Client: The target is a bacterial protein containing an OmpR/PhoB-type domain, and my binder is an antibody Fv. Where do they meet?

Target: MAQRGEYVGKLIVLSLDESEKIIYDKIMKIVGESDICVDKTLLKEQEPMRIGELYIQSEQHKVLKRDQEVRLTNIEFRILYVLALHQGSILSKEQIYNFVWNGEYLRDDSNITSHIRRLRKKIEDDPSRPEYIQTVRGVGYRMNMVKKE

Starting binder: VH: DVQLQESGPSLVKPSQTLSLTCSVTGDSISLFDLSWIRKFPGNRLEYMGYVWLIGLTYYNPSLKSRISITRDTSKNQYYLDLNSVTTEDTATYYCANGGFDYWGQGTLVTVSA VL: DIVLTQSPATLSVTPGNSVSLSCRASQSVGGALHWYQQKSHESPRLLIKAASTRASGIPSRFSGSGSGTDFTLSINSVETEDFGMYFCQQSYSSLYTFGGGTKLEIK

The two are predicted to dock like this:
């Protein structure tokens, strides 16, 4: 008795931490566009993040600074969140735009700088000398890496 | 060229879970924000929550203990689960993209014994 | 929650006349205010986004204005297909909210 179609696939195991969520999402998109069978078991989460004196309550869309709530607009929170997810990495205006406004009715490339300015006024002790959201001139923006090591 | 369509039961009994599916179709469709909105009798619209492109969800605090919004990116489908429903959850349920320029046709869900 | 108050609740108009619909926010929403039309048995239709920008395919007789807390939707020379409900909605906070609506009906 002959068995047909014996195929030994490859197993790939990736260990991704919170800072690599974008990589995870891209991989899952590629897998989702293929014929690969995917288990639908939900493995989250949207865990809180702590950066310096900021406590980002991801599921609540809330930010605390020194245990006091900092009220952010929808767009300000999204910018903060995506920069925090990529702490230490530079995100260009286009990258921020694509993560925050992809498919959105608020597409306006001219607004990114204004939103960053207003966000800094709310989370920085001195917006003119930001400790959290750094401008990398000619390249983009970065969440400060001060406590990486 | 992007189309959204809600599907699910039209009648749900009190204390059960209301479960709806939003199917998204279109040639250039990619992941984007997907929101759930409901319209009560009397024309009151209520925003229920969304799932963001990168997977983060946000829920209306009034529904936080009962609502779940999930997705299956391989099927371009989004799901709404609302637990422990009452007759006050009777409404027309819509899904819409983040720009709110694409809406499903809406599905009326009646909660009654 | 940001409360949006629309007035009037009902507006009767003879086709050809112009009307203005009001939406007032309980706190500033900047320019993050949007207008929708919903006719009987239809889904909402985006008319105006970001206070004053017409959505794709919306006739020029529709226009929006305002910022902060006071917003206006204007319809010049109302046509018979314009009758129905009109809602404002804010996207300033993560919790989007809608106004109670204005019914535009034929006089």
């Amino acid at each position: 008795m002959a068995q047909r179609g014996e195929y030994v696939g490859k197993l790939i195991v990736l260990s991704l931490d919170e800072s690599e969520k974008i990589i995870y999402d891209k991989i899952m998109k590629i897998v989702g566009e293929s014929d690969i069978c995917v288990d639908k078991t939900l493995l989250k989460e949207q865990e809180p993040m702590r950066i310096g004196e900021l406590y980002i309550q991801s599921e609540q869309h809330k930010v605390l600074k020194r245990d006091q709530e900092v009220r952010l607009t929808n767009i300000e929170f999204r910018i903060l969140y995506v920069l925090a997810l990529h702490q230490g990495s530079i995100l260009s205006k286009e990258q921020i735009y694509n993560f925050v406004w992809n498919g959105e009715y608020l597409r306006d490339d001219s607004n990114i700088t204004s939103h960053i300015r207003r966000l800094r006024k709310k989370i920085e002790d001195d917006p003119s000398r930001p400790e959290y959201i750094q401008t990398v001139r000619g390249v983009g923006y970065r969440m400060n890496m001060v406590k990486k090591e | 060229d992007v189309q959204l369509q809600e599907s699910g039961p039209s009648l749900v009994k009190p204390s059960q879970t209301l479960s709806l599916t939003c199917s998204v179709t279109g040639d250039s469709i990619s992941l984007f924000d997907l929101s759930w909105i409901r319209k009560f009798p009397g024309n009151r619209l209520e925003y229920m929550g969304y799932v963001w492109l990168i997977g983060l969800t946000y829920y209306n605090p009034s529904l936080k203990s009962r609502i779940s919004i999930t997705r299956d990116t391989s099927k371009n489908q989004y799901y709404l689960d609302l637990n422990s429903v009452t007759t006050e959850d009777t409404a027309t349920y819509y899904c819409a993209n983040g720009g709110f320029d694409y809406w499903g046709q809406g599905t009326l869900v009646t909660v009654s014994a | 929650d940001i409360v949006l108050t629309q007035s009037p609740a009902t507006l009767s108009v003879t086709p050809g006349n112009s009307v203005s619909l009001s939406c007032r926010a309980s706190q500033s929403v900047g320019g993050a205010l949007h207008w929708y039309q919903q006719k009987s048995h239809e889904s909402p239709r985006l008319l105006i986004k970001a206070a004053s920008t017409r959505a794709s395919g919306i006739p020029s007789r529709f226009s929006g204005s305002g910022s902060g807390t006071d917003f206006t939707l204007s319809i010049n020379s109302v046509e018979t297909e314009d009758f129905g409900m009109y809602f404002c909605q804010q996207s300033y906070s993560s919790l989007y909210t809608f106004g109670g609506g204005t019914k535009l009906e034929i006089k």

Consultant: The site is largely helical, around target R78, Y81 and F99, and extends to H61 on a strand. VH D33 forms a salt bridge with R78, while VH W52, I54 and L56 gather around Y81. VL Y92 and Y96 hydrogen-bond to target N74. Numbering runs sequentially along each chain, with no antibody scheme. All structures and effects here come from computation, not from experiment.

Client: The first round is VL S91D. How well does the binder bind after that?

Consultant: Probably better than before, so it becomes the current lead. Serine and aspartate at this CDR-L3 position both only graze target N74, and the binder settles into a different pose. The contacts don't explain the gain.

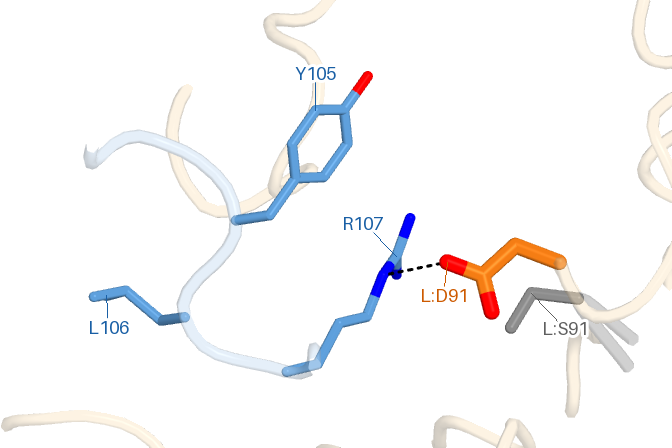
VL S91D near target Y105, L106 and R107, with the old side chain in gray, the new one in orange and target residues in blue. In every panel, a dashed line is a polar contact in that particular model; the text goes by what most predictions agree on, which may be fewer bonds.

Client: Would a variant adding VL G30D and Y96Q bind less well than the current lead?

Consultant: No, it is predicted to bind better, and both mutations carry forward. Position 30, in CDR-L1, has no stable contact before or after, and glutamine at 96 gives up the tyrosine's hydrogen bond to target N74. As the pose moves, VH Y50 stops packing against target R78 and hydrogen-bonds to target H61, while VL S94 loses its bond to that histidine. Neither mutation can be credited alone, and the benefit has no obvious source.

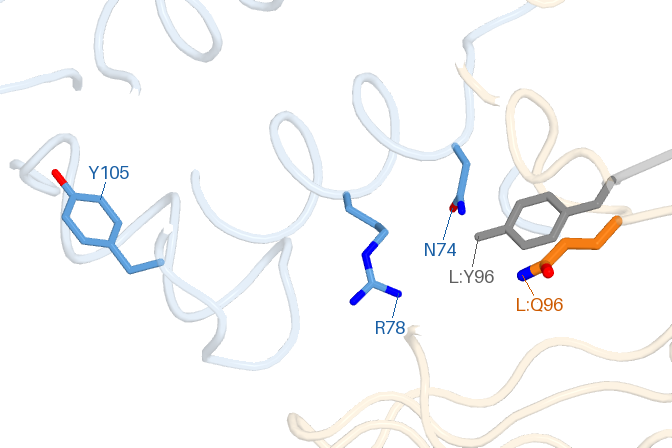
VL Y96Q with target N74, R78 and Y105.

Client: Next come VL G31N, A32Y, S93Y and Q96Y. Is binding preserved?

Consultant: Preserved and improved, by the prediction, making this the current lead. In CDR-L1, glycine and alanine had no lasting hold on the target. Now N31 and Y32 both hydrogen-bond to target R107, and Y32 also lies against that arginine and I75. In CDR-L3, where serine only brushed target N74, Y93 covers target R71, L72 and T73. The restored Y96 bonds to N74 again. In the adjusted pose, VL Q27 hydrogen-bonds to target R71 and VL S94 regains target H61.

Tyrosine plausibly suits these arginine-bearing loops because it offers both a broad ring and a polar tip, though the credit belongs to the whole set.

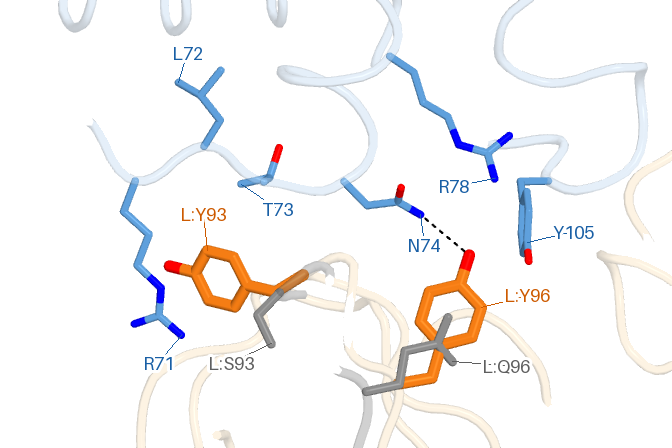
VL S93Y and Q96Y with target R71, L72, T73, N74, R78 and Y105.

Client: Do VH L34W and I54V, with VL Y32D and D91S, reduce affinity?

Consultant: Yes, predicted affinity falls sharply, and the current lead stays. VH I54, in CDR-H2, was nestled against target Y81 and F99, whereas the shorter valine only skims E45. Aspartate at VL 32 loses the tyrosine's contacts with target I75 and R107, despite a charge that might attract arginine. VH 34 is out of contact either way, and VL 91 remains marginal. VH F32 picks up target N102, but VL Q27 lets go of target R71. The losses at VH 54 and VL 32 are the likeliest causes, though neither is isolated.

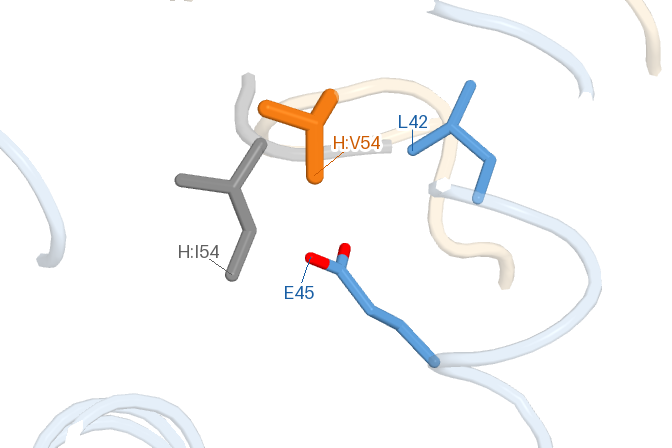
VH I54V with target L42 and E45, the old binder laid onto the new pose.

Client: How well does it bind after VH F32R alone?

Consultant: Probably about as well as before, so the mutation isn't kept. This CDR-H1 phenylalanine rests against target E104. Arginine lies along target V100, W101 and N102 instead, but brings its positive charge close to target R78. New packing and repulsion may cancel, or the position may simply be tolerant.

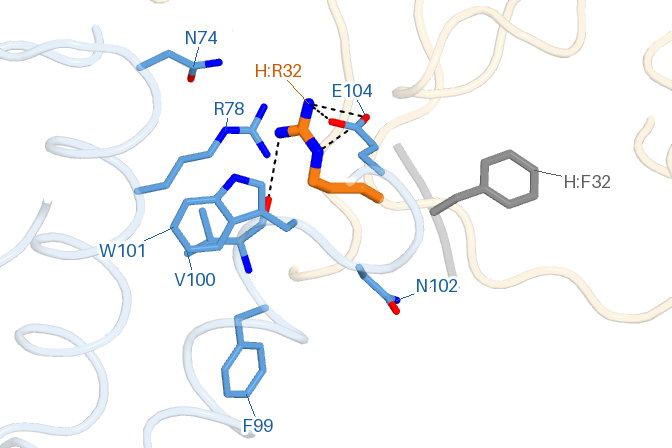
VH F32R with target R78, V100, W101, N102 and E104.

Client: Would VH L31F, F32L and I54N, together with VL Y32D, bind less well than the current lead?

Consultant: Yes, far less well in the prediction, and none is retained. VH 31 loses its faint contact with target N102 and E104, and VH 32 moves from E104 to N102. The polar asparagine at VH 54 leaves target Y81 and F99, merely grazing L85, and VL D32 again has no grip on target I75 or R107. The pose changes, bringing VH L53 onto target F99 and taking VH Y58 off target Q60. This round shares altered VH I54 and VL Y32 with the earlier steep drop, which strengthens the suspicion that one or both matter.

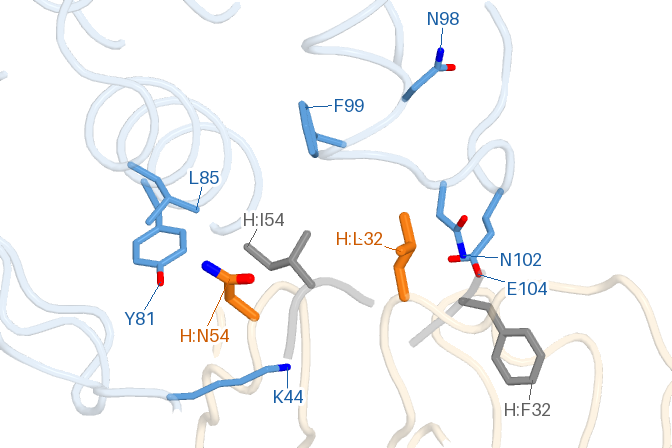
VH I54N and F32L with target Y81, L85, F99, N102 and E104.

Client: Is binding preserved with VH T57L and Y58W?

Consultant: No, it is expected to be reduced, so the current lead stands. In CDR-H2, leucine keeps the backbone hydrogen bond to target H61, but replaces threonine's side-chain bond to target Q46 with a backbone bond and packing. Tryptophan holds H61 but loses the tyrosine's contact with target Q60. The shifted pose lets VL Y32 bond to target H115 and VL Y96 pack against target N74, without a net benefit. This polar edge may prefer the smaller, hydroxyl-bearing pair.

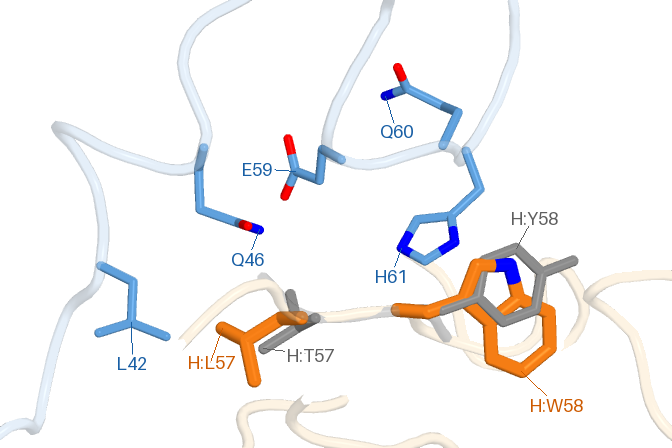
VH T57L and Y58W with target Q46, E59, Q60 and H61, the old binder laid onto the new pose.

Client: Does VL Y93H reduce affinity?

Consultant: Yes, modelled affinity decreases, and the tyrosine stays. Histidine hydrogen-bonds to target R71 but no longer spreads across R71, L72 and T73, and VL Q27 loses its own bond to R71. Since this is a lone mutation, it shows that position 93 matters, probably because the larger ring covers the loop better.

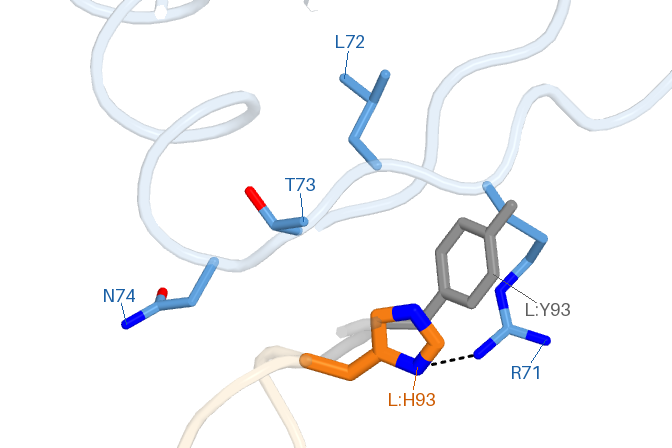
VL Y93H with target R71, L72, T73 and N74.

Client: How does the binder fare after VH F32R combined with VL S94N?

Consultant: Probably about as well as the current lead, which remains in place. Arginine now sits against target N102, in place of the phenylalanine's contact with E104. VL 94 gives up its bond and packing with target H61 for a backbone hydrogen bond to target N74. With the pose displaced, the VL D91 backbone also bonds to N74 while VL Y96 releases it, and VH Y50 and Y58 lose packing on target H61 and Q60, respectively. The polar contacts around N74 appear able to rearrange at little cost.

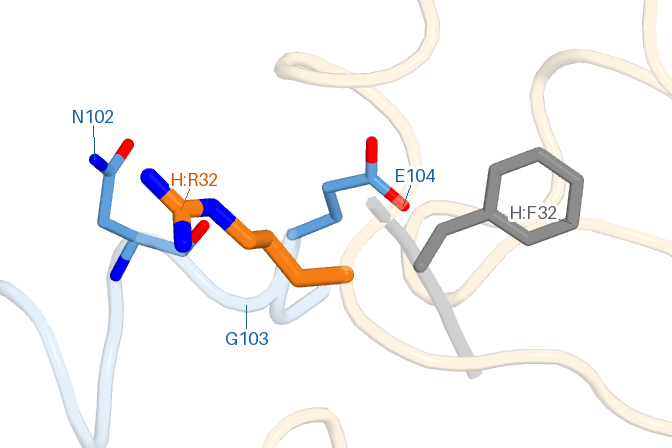
VH F32R with target N102, G103 and E104.

Client: Would VH I54L and T57E, plus VL N31L and Y93E, bind less well?

Consultant: Yes, the predicted loss is large, and all are set aside. Leucine at VH 54 keeps target F99 but misses Y81. Glutamate at VH 57 loses the hydrogen bonds to target Q46 and H61, and leucine at VL 31 cannot make asparagine's bond to target R107. VL E93 trades the tyrosine's packing for a salt bridge with target R71. The pose moves too, separating VH W52 from target V82 and VL Q27 from R71. With so many losses, no single mutation can be blamed.

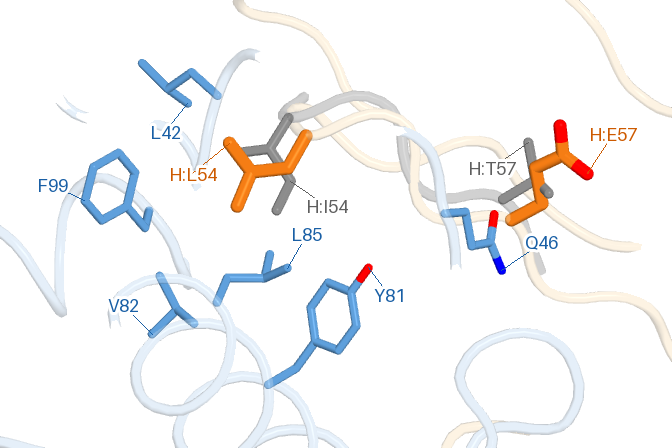
VH I54L and T57E with target Q46, Y81, V82, L85 and F99.

Client: Is binding preserved in the VH I54K variant?

Consultant: No, the prediction has it reduced, so isoleucine stays. Lysine finds no stable partner where isoleucine packed against target Y81 and F99, and VH W52 loses its hydrogen bond to the F99 backbone. This mutation isolates position 54. Taken with valine, asparagine and leucine, it suggests that this aromatic patch needs a hydrophobic side chain with the reach and shape to meet both rings.

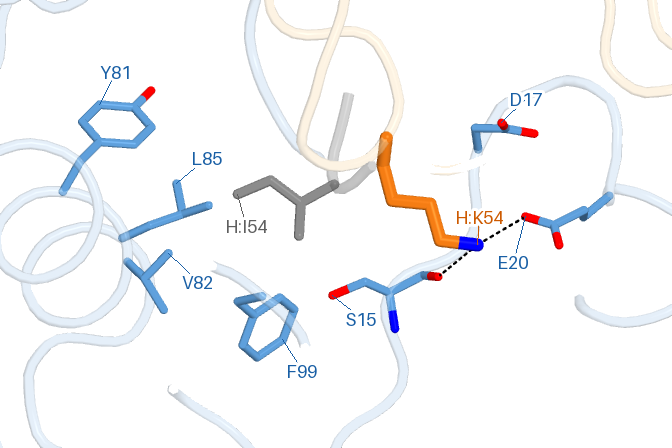
VH I54K with target Y81, V82, L85 and F99.

Client: Do VL Q27A and Y93E lower affinity?

Consultant: Yes, computed affinity decreases, and neither is adopted. Alanine removes glutamine's hydrogen bond to target R71. Glutamate forms a salt bridge with that arginine but abandons the tyrosine's coverage of the loop. Elsewhere, VL K49 meets target L106 and VL S94 switches its bond from target H61 to N74, while VH Y50 loses packing on H61 and VL Y96 its bond to N74. As with histidine, a polar link to R71 seems a poor substitute for tyrosine, although the Q27 bond disappears in both cases too.

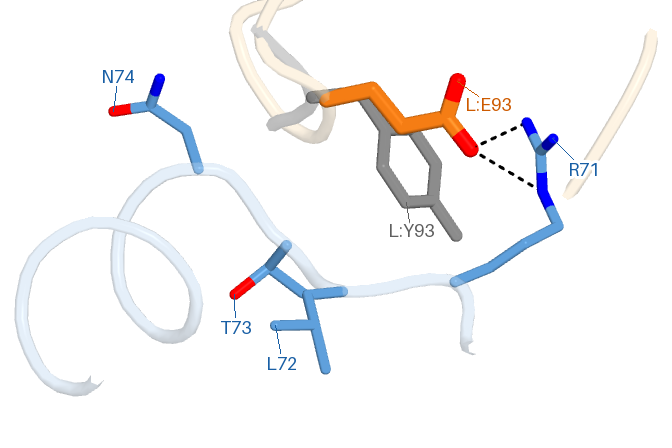
VL Y93E with target R71, L72, T73 and N74.

Client: After VL S94A and Y96T, how well does it bind?

Consultant: Probably about as well as before, leaving the current lead unchanged. Alanine still touches target H61 but cannot make serine's hydrogen bond, and threonine loses the tyrosine's bond to target N74. Those bonds seem dispensable, consistent with the earlier S94N and Y96Q rounds.

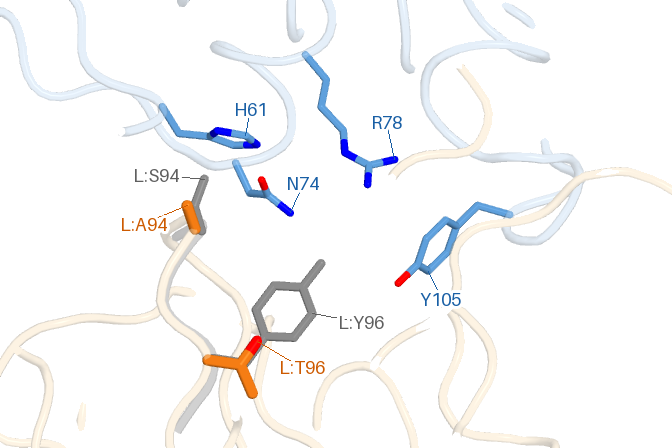
VL S94A and Y96T with target H61, N74, R78 and Y105.

Client: Would VH L31A bind less well than the current lead?

Consultant: No, about as well by the prediction, and it isn't carried forward. This CDR-H1 leucine only brushes target N102 and E104, and alanine still brushes N102 in an altered pose. There seems to be little contact to lose.

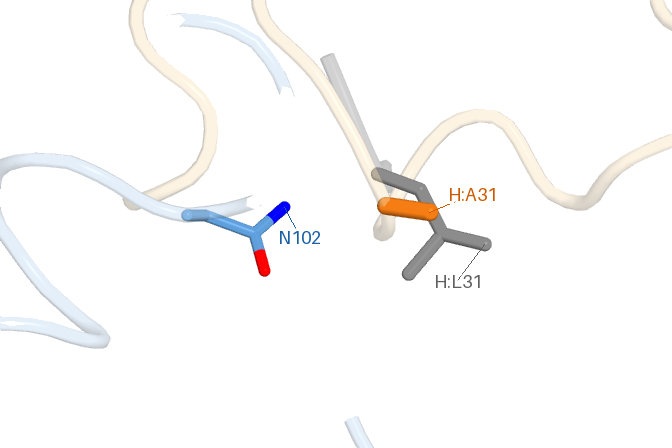
VH L31A with target N102.

Client: Which design is best overall?

Consultant: The lead from the third round, with a confidently modelled interface and far better predicted binding than the start. It carries VL G30D, G31N, A32Y, S91D and S93Y, with Y96 restored and VH unchanged.

Final binder: VH: DVQLQESGPSLVKPSQTLSLTCSVTGDSISLFDLSWIRKFPGNRLEYMGYVWLIGLTYYNPSLKSRISITRDTSKNQYYLDLNSVTTEDTATYYCANGGFDYWGQGTLVTVSA VL: DIVLTQSPATLSVTPGNSVSLSCRASQSVDNYLHWYQQKSHESPRLLIKAASTRASGIPSRFSGSGSGTDFTLSINSVETEDFGMYFCQQDYYSLYTFGGGTKLEIK

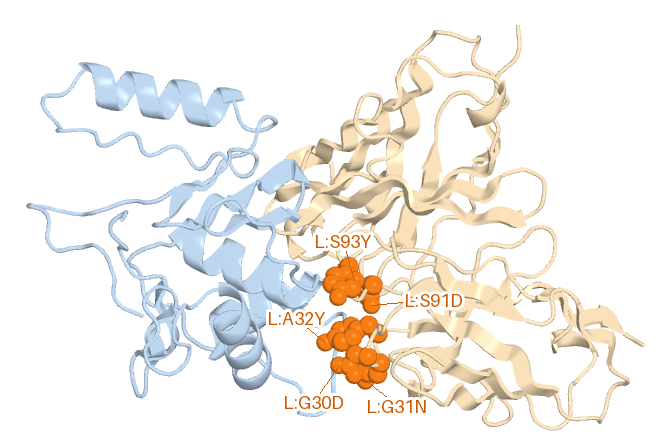
The whole final complex, with the target in pale blue, the binder in pale orange and side chains that differ from the start as orange spheres.

Client: So what does this target want from a binder?

Consultant: The predictions most clearly favor isoleucine at VH 54 against target Y81 and F99, and tyrosine at VL 93 across target R71 to T73. Evidence from combined mutations also favors VL N31 and Y32 as hydrogen-bonding partners for target R107, and VH T57 and Y58 beside target Q46, Q60 and H61. VH D33 pairs with target R78, VH W52 and L56 supply hydrophobic packing, and VL Y92 holds target T73 and N74, but none of these is tested by mutation. VH 31 and 32 and VL 94 and 96 look more tolerant.

The predictions argue against polar or charged residues at VH 54, added bulk at VH 57 and 58 together, and swapping the tyrosines at VL 32 or 93 for acids just because a target arginine is nearby.